Student: The target is a Retrotransposon Copia-like N-terminal domain-containing protein from the mimosoid clade. Its site combines helices and loops, and the binder is an antibody Fv.

Target: MASDSTSAQTQQTSTQTQPTTSPSIASAIPIPSTDLSSPYYIHPNENPALVLVAPPLDGQNYHGWARAMRMALLSKNKLQFVDGSLLPPPSSDPIFPIWQRCNNLVQGWLMRSISPTIAMSILWFDTAHEIWNDLRSRFS

Starting design: VH: EVQLVESGGGLVQPGGSLRLSCAASGFTFSTKGRHWVRQAPGKGLEWVGALFSLGITVYNSNLKSRFTISRDTSKNTVYLQMNSLRAEDTAVYYCARGSSRTSGRYFAYWGQGTLVTVSS VL: DIQMTQSPSSLSASVGDRVTITCRASESIDYYLSWYQQKPGKAPKLLIYNANSLQSGVPSRFSGSGSGTDFTLTISSLQPEDFATYYCKQDLNPLVTFGQGTKVEIK

Predicted starting complex, target first:
């Protein structure tokens, strides 16, 4: 299966490149994905296949798993993708592809720290936020 | 408005191959999982498989050896490659997708279907 | 795989009748069940999701109930446009499965 930075999915209200005020007015727009302090920054050597938490979520260890995962995501400056503070921007927003790449990274990290049977049950979701809420709802 | 259009159906001999396409258009991005569902004449609905947003594919266990789902994201299109076709594969093939505003679990959007006929 | 069993396989009813269709899952699916209506030659149409939530644009005479393994679709007063085949689908496991269908015919 091809890795799919091109097919991930959710498009809604998150941090965005500041839009120009119109096609007729150009302004300097910060590029948040190049700002090291930004949640949109991804190190060139970042490993999307990394296992952030072991043992994986197995339905009996939710609270310990969630605490460890929250801390790991915080250290990666990606906690905002699960805690509701950085929701998907509209799909028409120029920041959306940048948001989507980050969301896909976090989704992949979540998937790799979850037991295979639970990982199947979350394939439905397009956002790390939805996955996080679903796991909390079912296992907390 | 989201629209799904299947194409590529037709008549094929047993043992043959066919590739179906599901093109999507509309304001909703193509990141939601795309499902193939088939219906043989006079029969019920049978799920064939899906491609989910991270590129992961899942198949009906009876079909996975012969059918492959892939995509071309530049065309917002998902494909069903069917090989070693048999008479029992004769069906209308639908493409379906979940709603973007809720869980993608339930199929709010369906295409019109494309007919595949496998006969000698 | 989660098997979905619908009953009855067919029924005859008159306009105005209350119609009840049941769906049983081989293992608990909590409330992760959806119902679809299909008319001949057409694609299925979503009626109910999450067992009891009405899809936008679906008439209020349709309702769903149940959780766990046993689910019911009810049409409170059957209308001429409701003669169709109805399917349940389990929505928990991504290995999607449908019930066998229930054909509702005019008496």
């Amino acid at each position: 299966m091809a890795s799919d930075s091109t097919s991930a999915q959710t498009q809604q209200t998150s941090t965005q490149t500041q839009p120009t005020t119109s096609p007729s007015i150009a302004s300097a727009i910060p590029i948040p994905s190049t700002d090291l302090s930004s949640p949109y920054y991804i190190h060139p050597n970042e490993n999307p296949a990394l296992v952030l938490v072991a043992p994986p979520l197995d339905g009996q260890n939710y609270h310990g798993w969630a605490r460890a995962m929250r801390m790991a995501l915080l250290s990666k400056n990606k906690l905002q993708f699960v805690d509701g503070s950085l929701l998907p921007p509209p799909s028409s927003d120029p920041i959306f592809p940048i948001w989507q790449r980050c969301n896909n990274l976090v989704q992949g990290w979540l998937m790799r720290s979850i037991s295979p049977t639970i990982a199947m049950s979350i394939l439905w979701f397009d956002t790390a936020h939805e996955i996080w809420n679903d796991l909390r709802s079912r296992f907390s | 408005e989201v629209q799904l259009v299947e194409s590529g159906g037709g008549l094929v001999q047993p043992g043959g191959s066919l590739r179906l396409s599901c093109a999507a258009s509309g304001f909703t991005f193509s990141t939601k999982g795309r499902h193939w569902v088939r219906q043989a004449p006079g029969k019920g609905l049978e799920w064939v498989g899906a491609l989910f947003s991270l590129g992961i594919t899942v198949y009906n266990s009876n079909l996975k050896s012969r059918f492959t789902i892939s995509r071309d994201t530049s065309k917002n299109t998902v494909y069903l490659q069917m090989n070693s076709l048999r008479a029992e594969d004769t069906a209308v093939y639908y493409c379906a997708r979940g709603s973007s505003r809720t869980s993608g679990r339930y199929f709010a959007y369906w295409g019109q279907g494309t007919l595949v006929t496998v006969s000698s | 795989d989660i098997q979905m069993t619908q009953s009855p396989s067919s029924l005859s009813a008159s306009v105005g009748d209350r119609v009840t269709i049941t769906c049983r899952a081989s293992e608990s699916i909590d409330y992760y069940l959806s119902w679809y209506q299909q008319k001949p030659g057409k694609a299925p149409k979503l009626l109910i999701y999450n067992a009891n939530s009405l899809q936008s644009g679906v008439p209020s005479r349709f309702s769903g109930s149940g959780s766990g393994t046993d689910f019911t679709l009810t049409i409170s007063s059957l209308q001429p446009e409701d003669f169709a085949t109805y399917y349940c689908k389990q929505d928990l496991n991504p290995l999607v499965t449908f019930g066998q269908g229930t054909k509702v015919e005019i008496k």

How do they meet?

Tutor: The structures and binding effects here are all computed, not measured. H: and L: mark the heavy and light chains, each numbered sequentially; target residues have no prefix. H:H35, H:F52, H:R105, L:P94 and L:V96 surround W124, while H:L54 rests against N104 and Q107.

Student: H:K32 forms a salt bridge with D126, H:T57 has no stable contact, and L:D91 grazes W124. What does H:K32E/H:T57F/L:D91W do?

Tutor: It is predicted to weaken binding greatly, so the start remains the working design. No reliable pose emerges. Glutamate may repel D126, though either new aromatic could also interfere.

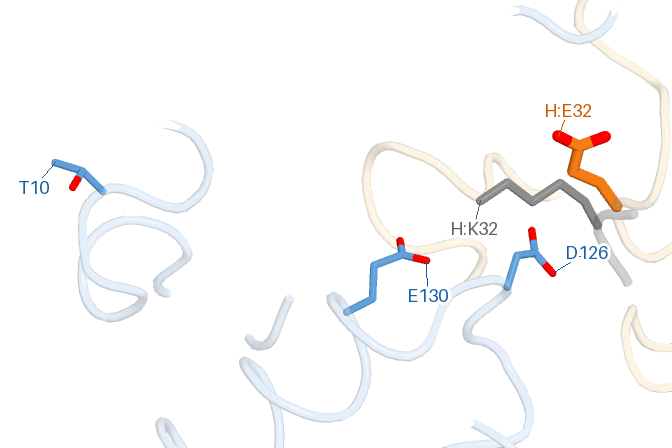
H:K32E near D126 and E130, with the old side chain gray, the new orange and target residues blue. The close-ups each come from a single predicted structure, whose polar contacts are dashed; the discussion ignores those that don't recur across predictions.

Student: What about L:D91S/L:N93S, where both original residues skim W124?

Tutor: Predicted binding is essentially unchanged, and the mutant is set aside. In a shifted pose, L:S91 gains packing and a backbone hydrogen bond with W124, perhaps offsetting those lost by L:P94 and L:L92.

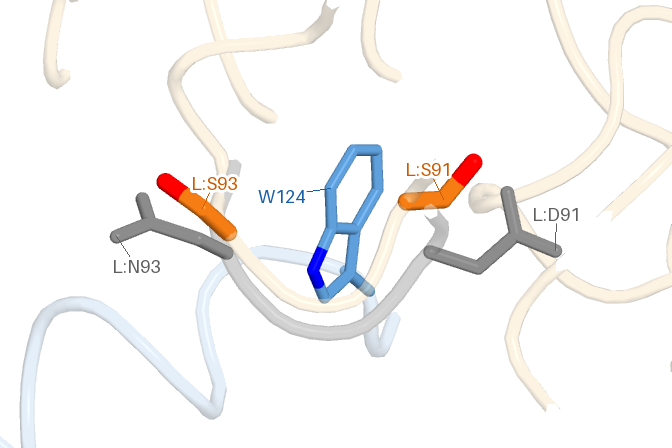
L:D91S/L:N93S beside W124.

Student: H:R101 lacks a steady partner, and L:P94 lies against M120, L123 and W124. How does H:R101G/L:P94I fare?

Tutor: This mutant is predicted to strengthen binding and becomes the working design. L:I94 keeps those neighbors and adds a backbone-to-backbone hydrogen bond with M120, plausibly using the amide hydrogen that proline lacks. H:G101 makes no stable contact, but the pose shifts and H:R105 gains a salt bridge with D134, so either edit could contribute.

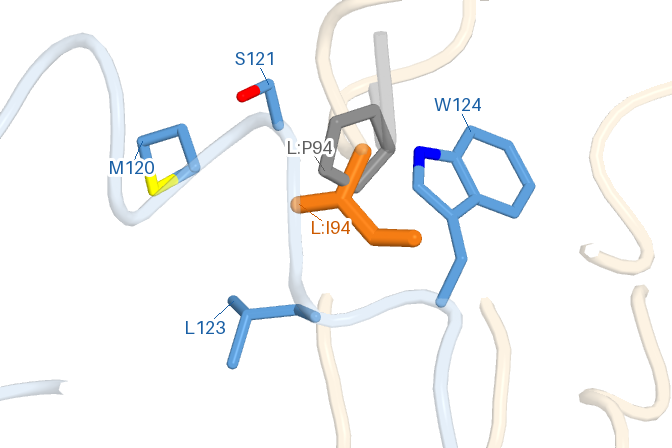
L:P94I with M120, L123 and W124.

Student: And L:Y32L/L:L95P? L:Y32 leans on R138, and L:L95 on M120.

Tutor: The pair is predicted to strengthen binding, and both edits carry forward. Their own contacts fade, while a shift restores packing of H:F52 on L123 and H:L54 on Q107 at the cost of other contacts. Better seating may be the reason.

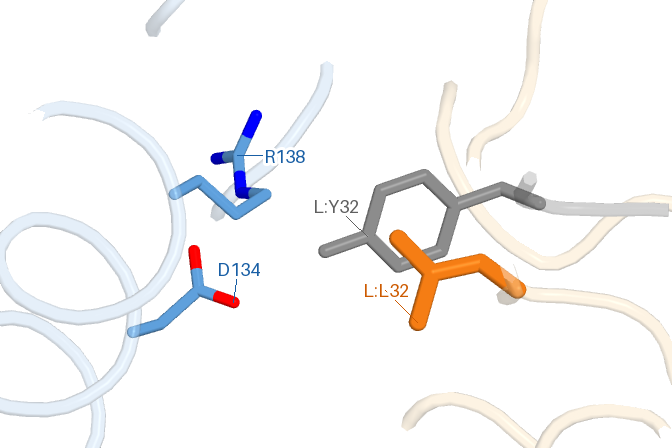
L:Y32L near D134 and R138.

Student: L:Q55 has no regular partner, L:L92 touches S121 and bonds to W124, and L:I94 bonds to M120. What follows from L:Q55E/L:L92N/L:I94P?

Tutor: Binding is predicted to weaken, so the working design stands. L:N92 keeps the backbone bond to W124 but leaves S121. Proline gives up the M120 bond and L123 packing, a plausible cause, though not an isolated one.

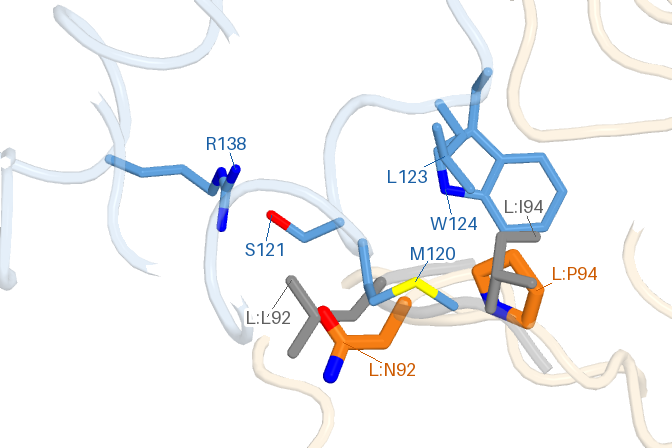
L:L92N/L:I94P with M120, S121, L123 and W124.

Student: H:S53 sits against D126, and H:S103 brushes F125. Does H:S53T/H:S103R matter?

Tutor: Predicted binding stays about level, and neither edit is kept. H:T53 adds a hydrogen bond to D126, while H:R103 finds no lasting partner. A new hydrogen bond may merely replace one with water.

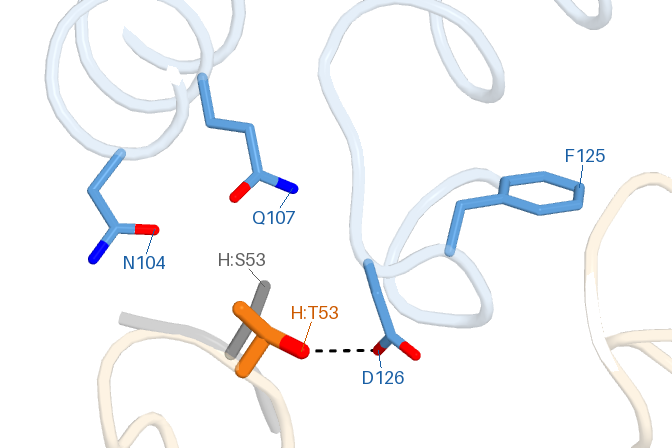
H:S53T near N104, Q107 and D126.

Student: H:T102 grazes E130, and L:L92 meets S121 and W124. What happens with H:T102D/L:L92F?

Tutor: The mutant is predicted to weaken binding and is dropped. H:D102 still grazes E130, possibly bringing repulsion between the acids. L:F92 retains the backbone bond to W124 but loses S121, so its ring may fit less well than leucine.

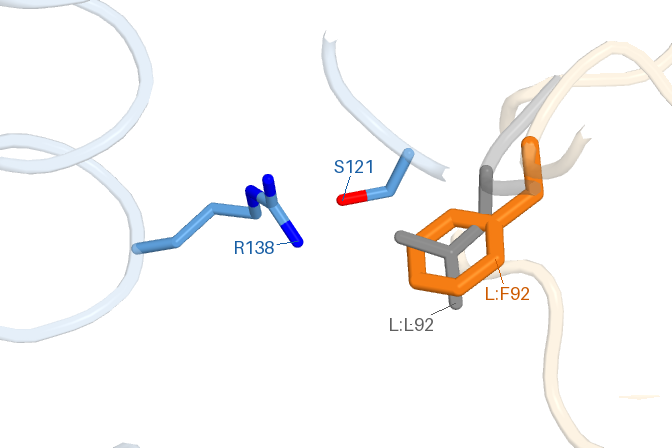
L:L92F near S121 and R138.

Student: H:S30 has no firm contact. H:R105 bonds to the S121 backbone, lies against W124 and F125, and pairs with D134 near the like-charged R138. What of H:S30D/H:R105A?

Tutor: Binding is predicted to weaken sharply, and the edits are discarded. Without a dependable pose, I can only infer that alanine cannot replace arginine's reach, charge and hydrogen bonding. The added aspartate may hurt too.

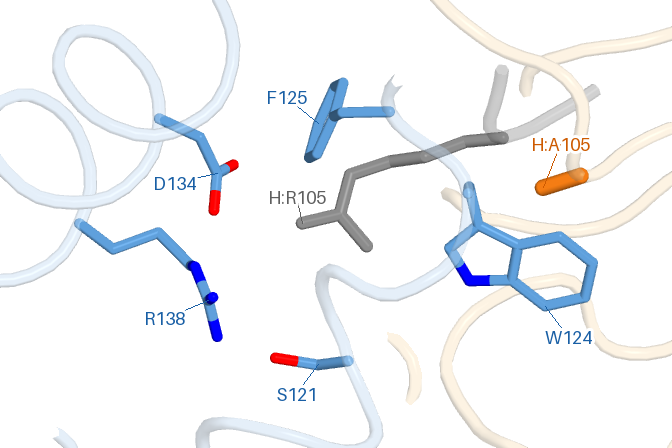
H:R105A with S121, W124, F125 and D134.

Student: H:H35 flanks W124, and H:L54 contacts N104 and Q107. How about H:H35N/H:L54F?

Tutor: Together they are predicted to weaken binding, so neither stays. The smaller H:N35 hardly reaches W124, and H:F54 holds only Q107. Looser packing around the tryptophan or an awkward phenylalanine could be responsible.

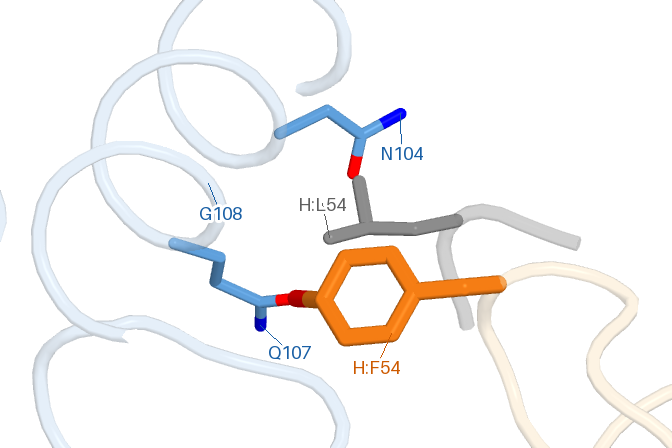
H:L54F beside N104, Q107 and G108.

Student: H:F29 skims S91 and F96, H:K32 pairs with D126, and L:Y31 brushes S137. What does H:F29D/H:K32G/L:Y31G give?

Tutor: Little change in predicted binding, and the working design stays. The light contacts and the salt bridge disappear. That bridge thus seems dispensable, suggesting that the H:K32E mutant suffers from repulsion or its other edits.

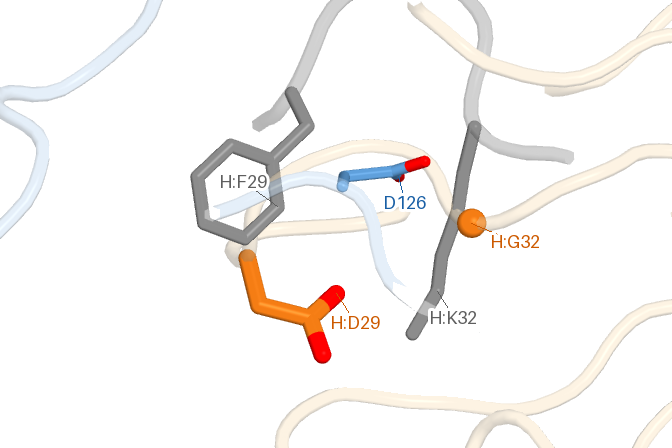
H:F29D/H:K32G near D126, with the old binder overlaid on the new pose.

Student: H:G33 just reaches D126, H:S53 rests on it, and H:A108 has no steady partner. And H:G33R/H:S53N/H:A108H?

Tutor: These edits are predicted to strengthen binding, and all enter the working design. The pose shifts, and H:R33 takes over the D126 salt bridge from H:K32 while lying against W124 and bonding to its backbone. H:N53 hydrogen-bonds to N104, Q107 and the D126 backbone. H:H108 stays unengaged, so the polar network is the likeliest explanation, though no edit is tested alone.

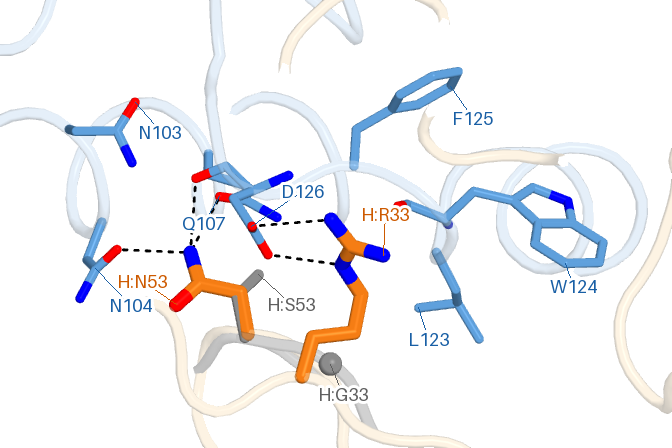
H:G33R/H:S53N with N104, Q107, W124 and D126.

Student: Now the H:S30 backbone bonds to S91, H:L54 meets N104 and Q107, and H:S103 has no stable contact. What about H:S30Y/H:L54F/H:S103L?

Tutor: That combination is predicted to weaken binding and is left behind. H:Y30 settles against F96 and D126, H:F54 keeps both neighbors, and H:L103 remains free. Hydrogen bonds from H:T28 and H:S30 to S91 and from H:T31 to D126 vanish, so tyrosine's bulk may displace this loop.

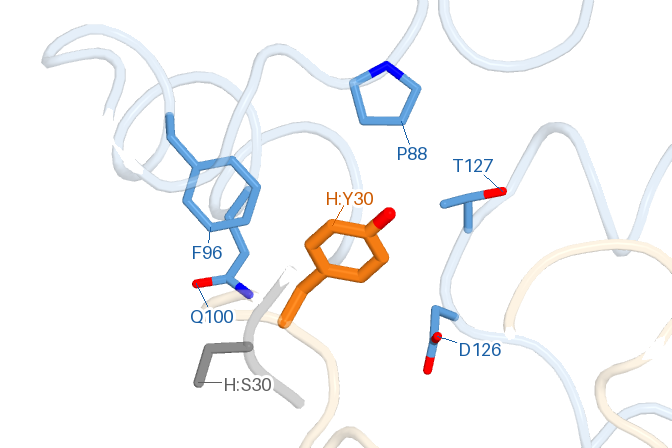
H:S30Y near F96 and D126, with the old binder overlaid on the new pose.

Student: H:F29 nestles against P88, F96 and W99, while H:Y106 lacks a regular contact. How does H:F29G/H:Y106W compare?

Tutor: Predicted binding holds roughly steady, and the mutant is not adopted. H:G29 only brushes S91 and F96, and H:W106 finds no partner. A new salt bridge from H:R97 to D126 might compensate, but the contacts do not clearly explain this tolerance.

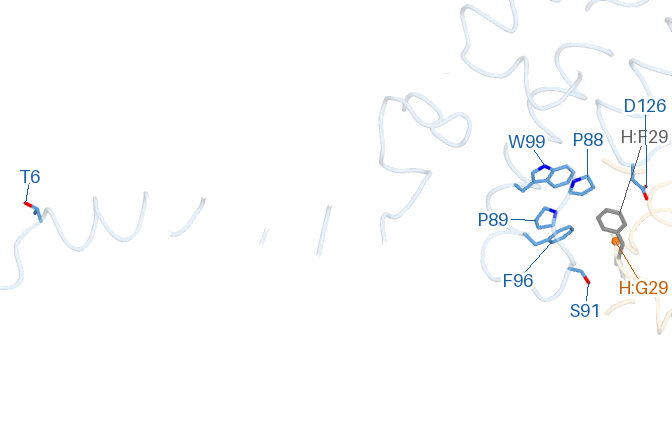
H:F29G with P88, F96 and W99.

Student: H:V58 grazes L123, and the framework residue L:Y49 has no lasting contact. What does H:V58L/L:Y49D do?

Tutor: It leaves predicted binding about the same and is not kept. H:L58 reaches M120, while L:D49 stays unengaged. L:D91 loses a backbone bond to W124 and L:L92 its S121 packing, so losing S121 alone probably does not explain the earlier L:L92 mutants.

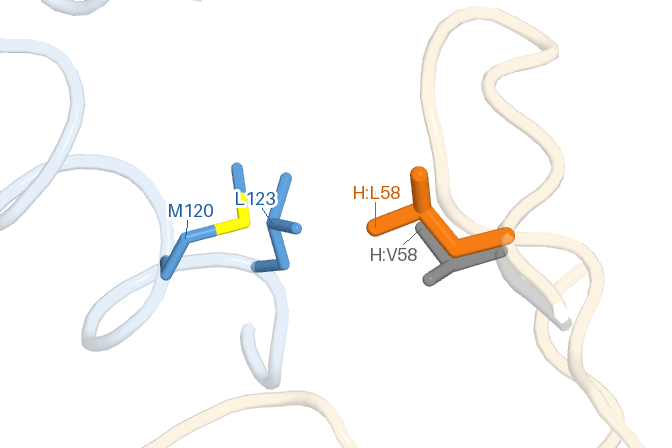
H:V58L near M120 and L123.

Student: Which design is best overall?

Tutor: The one carrying H:G33R/H:S53N/H:R101G/H:A108H and L:Y32L/L:P94I/L:L95P. These edits together are predicted to strengthen binding greatly over the start, with a confidently modelled interface.

Final design: VH: EVQLVESGGGLVQPGGSLRLSCAASGFTFSTKRRHWVRQAPGKGLEWVGALFNLGITVYNSNLKSRFTISRDTSKNTVYLQMNSLRAEDTAVYYCARGSSGTSGRYFHYWGQGTLVTVSS VL: DIQMTQSPSSLSASVGDRVTITCRASESIDYLLSWYQQKPGKAPKLLIYNANSLQSGVPSRFSGSGSGTDFTLTISSLQPEDFATYYCKQDLNIPVTFGQGTKVEIK

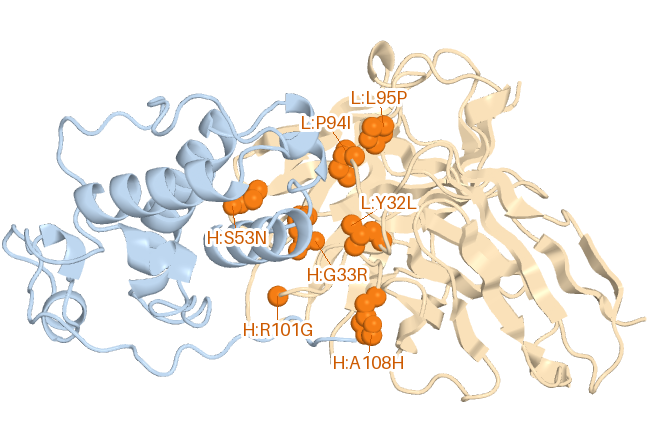
The final complex, with the target pale blue, the binder pale orange and side chains that differ from the start as orange spheres.

Student: What does this target want from a binder?

Tutor: The predictions favor enclosing L123 and W124 with rings and aliphatic side chains: H:H35, H:F52, H:I56, H:F107, L:I94 and L:V96. Around that core, they favor arginines at H:33 and H:105 for D126 and D134, asparagine at H:53 for N104 and Q107, leucines at H:54 and L:92, and a backbone at L:94 that can bond to M120.

Because the edits come in groups, the warnings are tentative. The predictions disfavor acids facing D126 or E130, smaller side chains at H:35 or H:105, proline at L:94, and bulky aromatics at H:30, H:54 or L:92.